Q: The target is a DUF2384 domain-containing protein from Pseudomonadota: MSLGAQALKPSKTGKPGKAGASPGDLHSPVAAEAALRTFFRIAQAWGLSNEEQQKLLGCGRSTFFDWKAGRIKAGLDAATLERLSHLFGIYAGLQILLPIPERADAWIKKPNTAPLFGGRSALERMLAGQVSDLFVVRQYLDAQRGGVA

The starting binder is a nanobody, numbered sequentially along its chain: ELQLVESGGGLVQAGGSLTVSCAASGFIIGLSLMGWSRQAPGKERELVAGIFMPGPTFYADTVKGRFTISRDNAKNTLYLQMNSLKPEDTAMYYCARISLFSLFSGGGYDYWGQGTQVTVSG

Modelled complex:
């Protein structure tokens, strides 16, 4: 299963990505800026410090402040894209599971007794620094959606 | 099941305006990265506008300032308002759900519709 490529044929009206339908030149820096702006809005909603944001993005301080200022010279590397994908999935899952926005935005910092978290917050797990730490939190939320309509 | 159904295409004179719509079912567009792509005859499909959750948008340089992507979450519908249309905007316009990774890896869309034709004369 490759990231960004289809592993399965999509819905009746959609197709897995057509190679020729990729965003091309226009989208790498422009889409990167928009994706980062999306992350910064999520980070603000979650009340994250700049250091916490740097850890979630997996970037150094200089790069972080360039990105926050909108200075994105190259596209995002695969690791950063995977981190963002998981972070956006976590945010989306919370909006589904917790329809009151304040509760959805607060969840990431709340102590959680589920075995994955062991009484620590999901954010503490996510700040451990690996892409897999983001993935396991996303998986946890995806599993909880099976119990929410 | 997932469906994306575009509508609102047609023939319009250069300088005119047109709005195309995309009704989505089987998922919540307000919680997805959505976009509009187009394919002109003999050309590669290109993504011209996208909208993230929670709301940042982006545009191809060729349409920036003339096109506006938006959505109505209550109707689960995506829109593309096209102003100051030019003959080179003539294309089949497709609504799509996009994975973030596909934007950067050259992969494709998760889902996309059958398209709606926009033809700009003059």
């Amino acid at each position: 299963m490759s990231l960004g490529a289809q592993a399965l044929k999509p819905s009746k009206t959609g197709k897995p990505g057509k190679a020729g339908a990729s965003p091309g030149d226009l989208h790498s820096p422009v889409a990167a800026e928009a994706a980062l702006r999306t992350f910064f809005r999520i980070a603000q909603a979650w009340g994250l410090s700049n250091e916490e944001q740097q850890k979630l993005l997996g970037c150094g301080r200089s790069t972080f402040f360039d990105w926050k200022a909108g200075r994105i010279k190259a596209g995002l590397d695969a690791a950063t894209l995977e981190r963002l994908s998981h972070l956006f999935g976590i945010y989306a899952g919370l909006q589904i599971l917790l329809p009151i926005p304040e509760r959805a935005d607060a969840w990431i910092k709340k102590p959680n007794t589920a075995p994955l978290f062991g009484g620590r917050s999901a954010l503490e797990r996510m700040l451990a620094g690996q892409v897999s730490d983001l993935f396991v939190v996303r998986q946890y939320l995806d599993a909880q959606r099976g119990g929410v309509a | 099941e997932l469906q994306l159904v575009e509508s609102g295409g047609g023939l319009v004179q250069a300088g005119g305006s047109l709005t195309v719509s995309c009704a989505a079912s089987g998922f919540i567009i307000g919680l997805s990265l959505m976009g509009w792509s187009r394919q002109a005859p003999g050309k590669e499909r290109e993504l011209v506008a996208g909208i993230f959750m929670p709301g940042p948008t982006f545009y191809a340089d060729t349409v920036k300032g003339r096109f506006t992507i938006s959505r109505d979450n209550a109707k689960n519908t995506l829109y593309l308002q096209m102003n100051s249309l030019k003959p080179e905007d003539t294309a089949m316009y497709y609504c799509a759900r996009i994975s973030l990774f596909s934007l950067f890896s050259g992969g494709g869309y998760d889902y996309w519709g059958q398209g709606t034709q926009v033809t700009v004369s003059g």

Where do they meet?

A: On a helical face of the target, where a hydrophobic patch around Leu81, Leu84, Phe88 and Tyr91 adjoins Ala34, Thr38 and the positively charged Arg37 and Arg41. The binder's CDR2 and CDR3 cover this face, while its framework and part of CDR3 meet the target's N-terminal loop. All structures and outcomes here come from computation, with no affinity measured.

Q: What does L100K do?

A: Binder Leu100, in CDR3, rests against target Leu84, Ser85 and Phe88. The mutation is predicted to be severely damaging, and no reliable pose emerges. Lysine probably pays heavily for burying its charge in a largely nonpolar patch.

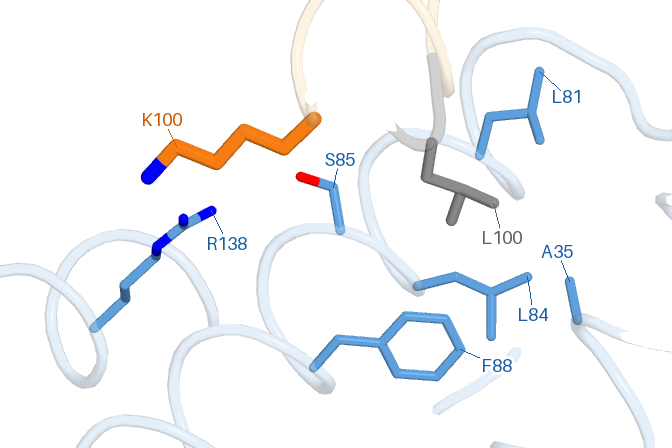
L100K is overlaid on the earlier pose near target Leu84, Ser85 and Phe88, with the old side chain gray, the new one orange and target residues blue. These views use one predicted model apiece and draw its polar contacts as dashes; the text counts only contacts that most of the models share.

Q: What about P56D?

A: Pro56, in CDR2, lies against target Arg37, Thr38 and Arg41. Aspartate is predicted to be tolerated, leaving the baseline unchanged. In a shifted pose, it forms salt bridges with both arginines and a hydrogen bond to Thr38. These may just offset the loss of proline's rigidity and packing.

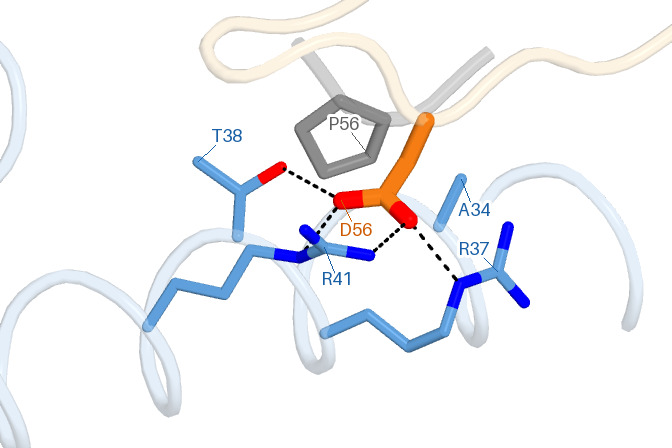
P56D is shown beside target Arg37, Thr38 and Arg41.

Q: And F58Y?

A: Phe58, in CDR2, contacts target Ala34. Tyrosine is strongly disfavored by the calculation, which cannot place the binder with confidence. The added hydroxyl may lack room or a polar partner on this surface.

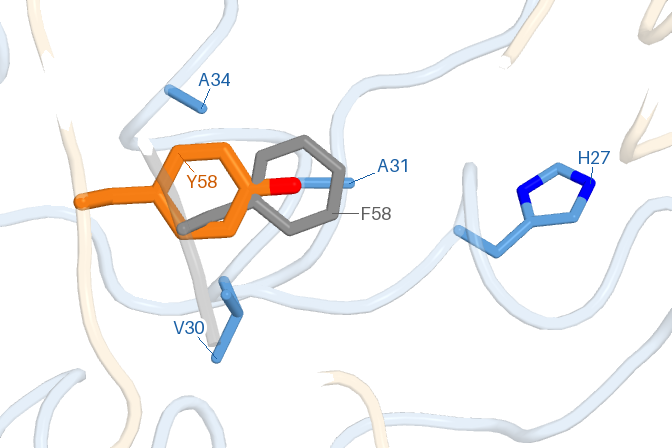
F58Y appears with target His27, Val30, Ala31 and Ala34.

Q: How does P56N fare?

A: It replaces the proline touching target Arg37, Thr38 and Arg41, and underperforms badly in silico. No dependable pose results. Asparagine resembles aspartate in shape but is neutral, suggesting that charge is what compensates for losing proline.

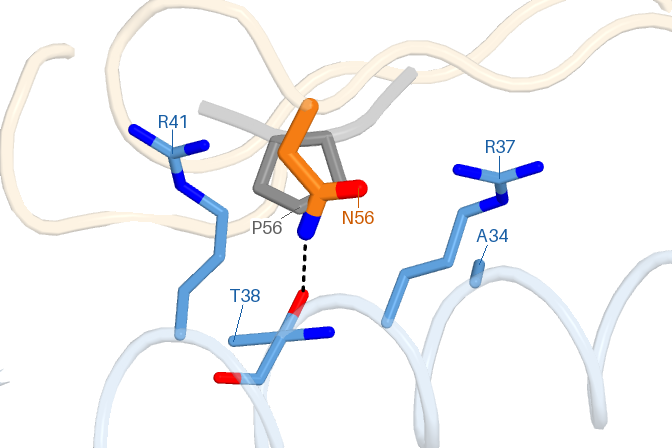
P56N is shown near target Arg37, Thr38 and Arg41.

Q: And P56Q?

A: The same proline, against target Thr38 and the two arginines, becomes glutamine. This is predicted to impair binding greatly, and the binder's placement is uncertain. A longer neutral amide apparently cannot replace the ring either.

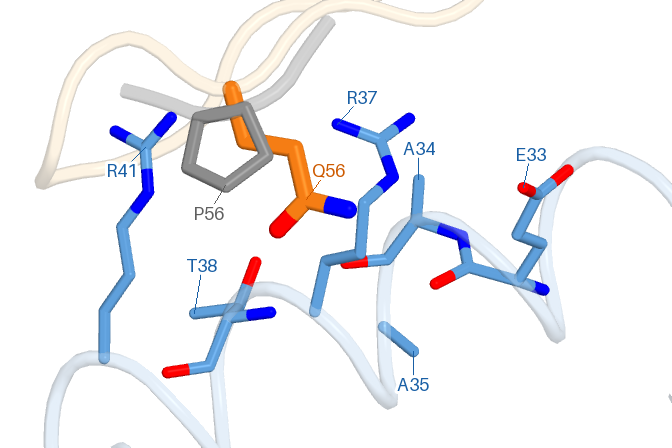
P56Q is overlaid on the earlier pose beside target Arg37, Thr38 and Arg41.

Q: What happens with I28P?

A: Ile28, in CDR1, has no consistent contact with the target. The mutation is predicted to be advantageous and joins the baseline. Proline makes no steady contact either, but the pose shifts and binder Trp112 leaves target Lys15. Contacts do not explain the gain, though proline might restrain the loop in a useful shape.

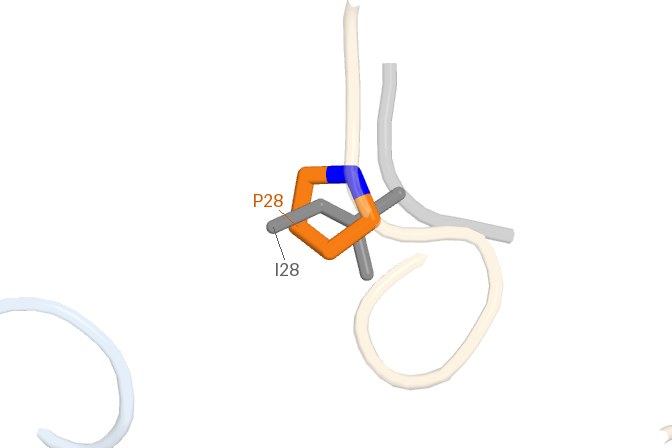
I28P is shown with no target residue close enough to draw.

Q: What does the round with G55Y/G108A show?

A: Gly55, in CDR2, grazes target Arg41, while Gly108, in CDR3, brushes target Gly17 and Gly20. The modelled interface deteriorates sharply, leaving no trustworthy pose. Either glycine may permit a tight turn or close approach that a side chain prevents, but their effects cannot be separated.

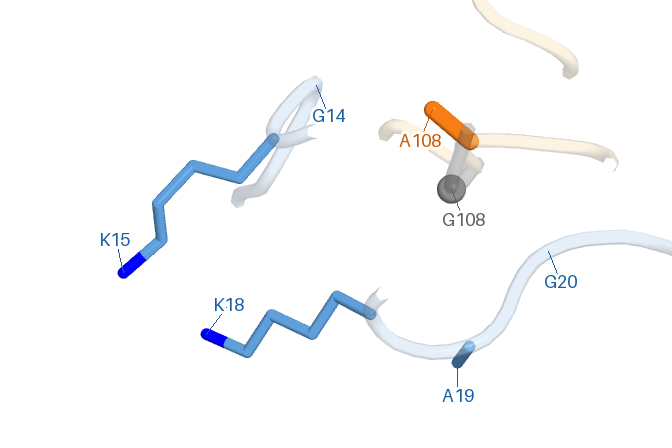
G108A is overlaid on the earlier pose near target Lys18, Ala19 and Gly20.

Q: What about P56Y?

A: Binder Pro56 still sits against target Arg37, Thr38 and Arg41. The calculation heavily disfavors tyrosine, although it touches target Ala34 and hydrogen-bonds to Arg37. As the pose shifts, binder Leu33 and Met53 gain contact with target Phe88, and Met53 adds a backbone hydrogen bond to target Thr38. However, binder Leu47, Phe52 and Pro54 lose target Leu26, Phe88 and Ile42, respectively. The bulky ring seems to disturb more valuable packing than it creates.

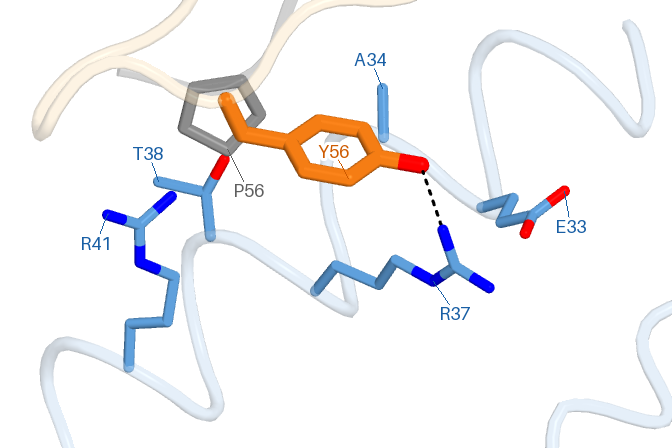
P56Y appears beside target Ala34, Arg37, Thr38 and Arg41.

Q: How does I98L/Y109P compare?

A: Both positions lie in CDR3. Ile98 has no stable target contact, and Tyr109 now only skims target Ser11, Thr13 and Ala21. The pair outperforms the baseline in silico and is carried forward. The pose moves, with Leu98 still lacking a steady partner and Pro109 just grazing target Pro16. Loop shape may be responsible, since the contacts explain little, and this round credits neither mutation alone.

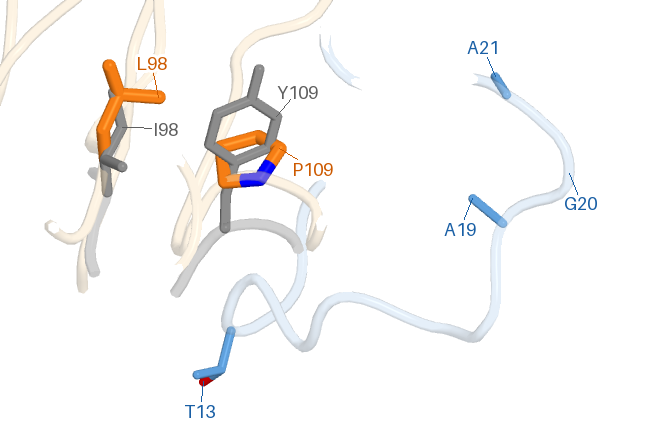
I98L/Y109P is shown with target Thr13, Ala19, Gly20 and Ala21.

Q: And P54L?

A: Pro54, in CDR2, touches target Arg41, Ile42 and Tyr91 and makes a backbone hydrogen bond to Arg41. The modelled interface improves greatly, so leucine enters the baseline. It keeps all those interactions, while the pose adjusts and binder Pro56 gains contact with target Ala34. With the same partners retained, the likely explanation is that leucine fills this largely hydrophobic spot more fully or lets the backbone settle better.

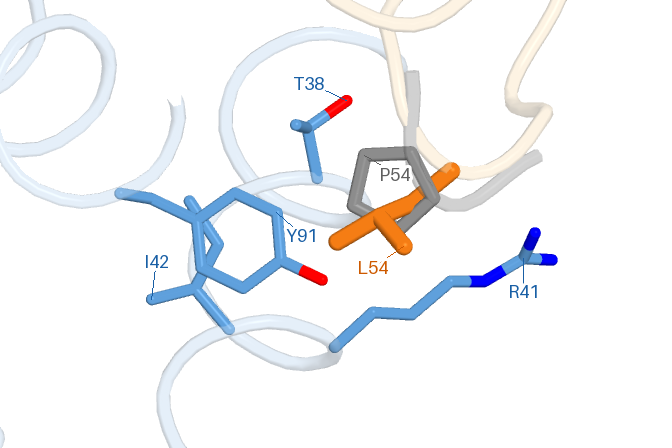
P54L is shown among target Thr38, Arg41, Ile42 and Tyr91.

Q: What comes of F101Y/F104Y?

A: In CDR3, Phe101 meets target Leu81 and Glu82, and Phe104 meets target Ala31, Ala32 and Leu81. The pair performs about as well as the baseline in silico and is not kept. In the shifted pose, Tyr101 has no steady contact, Tyr104 retains only Leu81, and binder Tyr111 picks up target Ser11. Losing packing at little cost suggests that this part of the interface is forgiving.

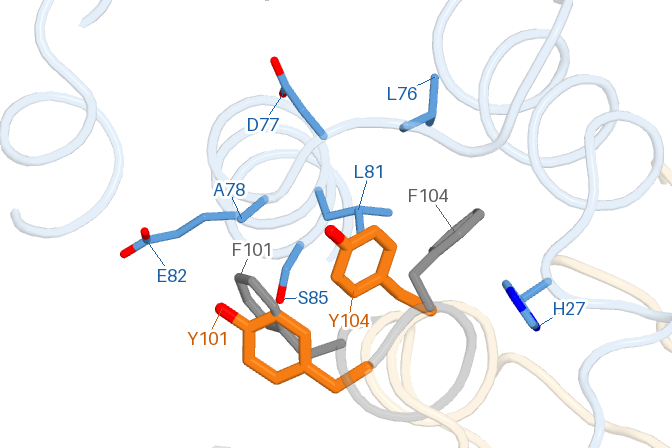
F101Y/F104Y appears near target His27, Leu81, Glu82 and Ser85.

Q: What does P109Y do?

A: Binder Pro109, now lightly touching target Leu8 and Ser11, reverts to the starting residue. The modelled interface is about as good as before, and the baseline keeps proline. Tyrosine merely brushes target Gly17, so neither residue looks like an anchor. This hints that I98L matters more in the earlier pair, although P54L has since changed the background.

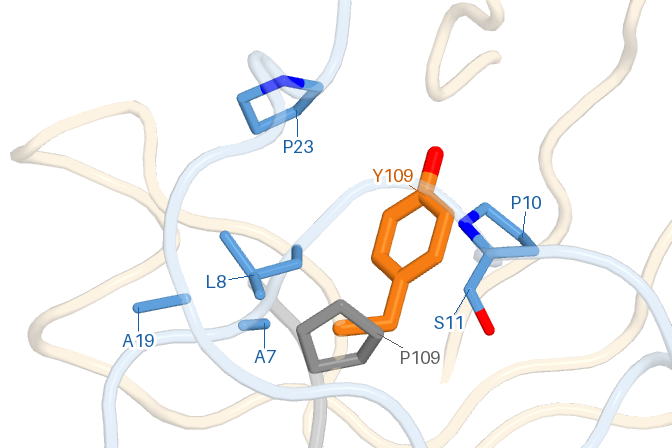
P109Y is shown near target Leu8, Pro10, Ser11 and Ala19.

Q: How about F58I?

A: Binder Phe58 now covers target Val30, Ala31 and Ala34. Isoleucine is predicted to be tolerated but is not adopted. It settles against target Leu26 and Val30, and the altered pose brings binder Pro28 onto target Ile96. Taken with F58Y, this suggests that being nonpolar matters more here than being aromatic.

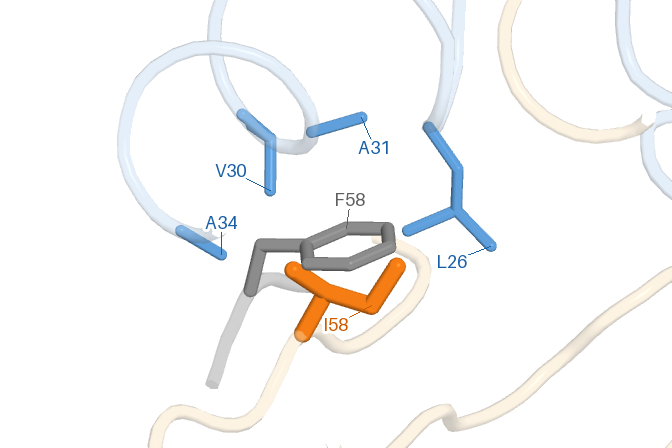
F58I appears with target Leu26, Val30, Ala31 and Ala34.

Q: And Y111F?

A: Tyr111, in CDR3, lies along target Gly14 and Lys15. The calculation has no real preference, so tyrosine stays. The pose shifts, and phenylalanine makes only glancing contact with target Leu8 and Lys9. The hydroxyl and these loop contacts probably contribute little.

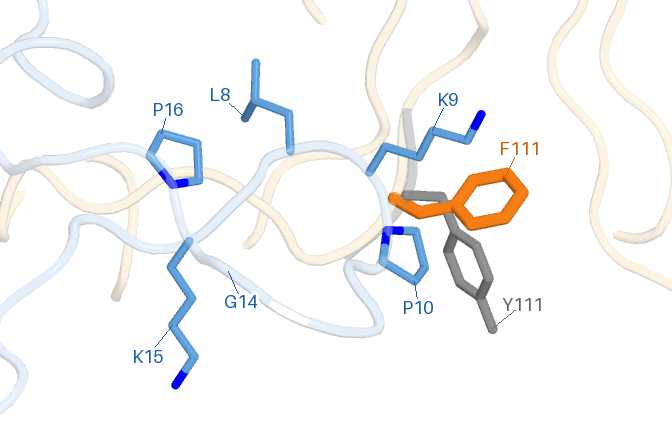
Y111F is shown beside target Leu8, Lys9, Gly14 and Lys15.

Q: What happens with L100M?

A: Binder Leu100 still nestles against target Leu84, Ser85 and Phe88. Predicted binding is essentially unchanged, and leucine remains. Methionine reaches the same three residues despite a shift in pose. It is long and flexible like lysine but uncharged, which supports the idea that this patch needs a hydrophobic partner.

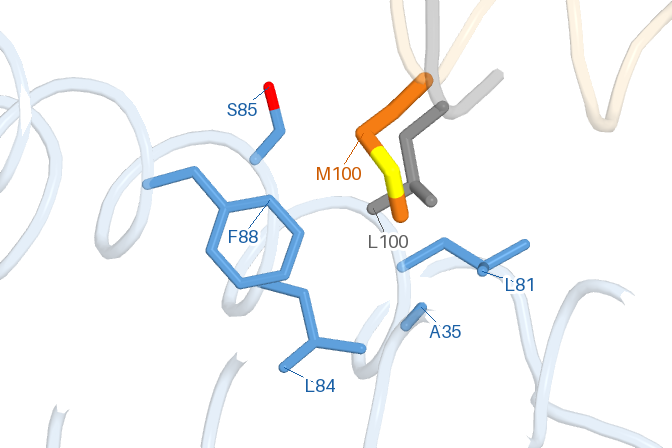
L100M is shown against target Leu84, Ser85 and Phe88.

Q: Which design comes out best overall?

A: The one carrying I28P/P54L/I98L/Y109P, which far outperforms the start in silico and has a confidently predicted interface. Its sequence is: ELQLVESGGGLVQAGGSLTVSCAASGFPIGLSLMGWSRQAPGKERELVAGIFMLGPTFYADTVKGRFTISRDNAKNTLYLQMNSLKPEDTAMYYCARLSLFSLFSGGGPDYWGQGTQVTVSG

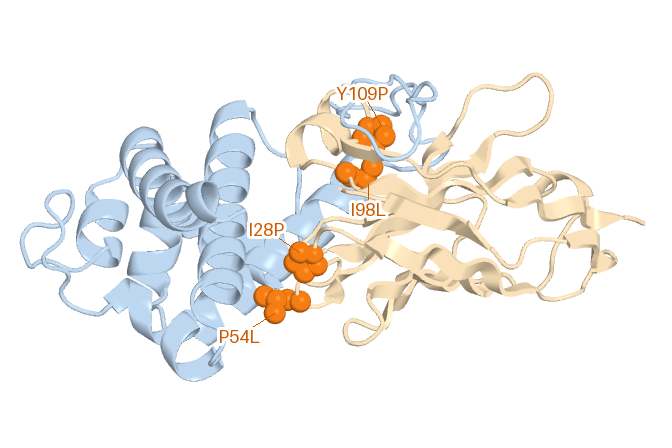
The whole final complex shows the target in pale blue and the binder in pale orange, with side chains that differ from the start as orange spheres.

Q: What does this target want from a binder?

A: The predictions favor hydrophobic packing across its helices. On the binder, that means leucine at 54, leucine or methionine at 100, and phenylalanine or isoleucine at 58. Beside the target's arginines, position 56 suits proline or negatively charged aspartate, while binder residues 54 and 57 supply backbone hydrogen bonds. Binder Leu31, Phe52 and Met53 also carry the modelled interface, though no round varies them.

The calculation also favors proline at 28 and the I98L/Y109P pair, perhaps through loop shape. It accepts phenylalanine or tyrosine at 111, and at 101 and 104 together. It argues against lysine at 100, tyrosine at 58, neutral amides or tyrosine at 56, and the combined glycine replacement G55Y/G108A.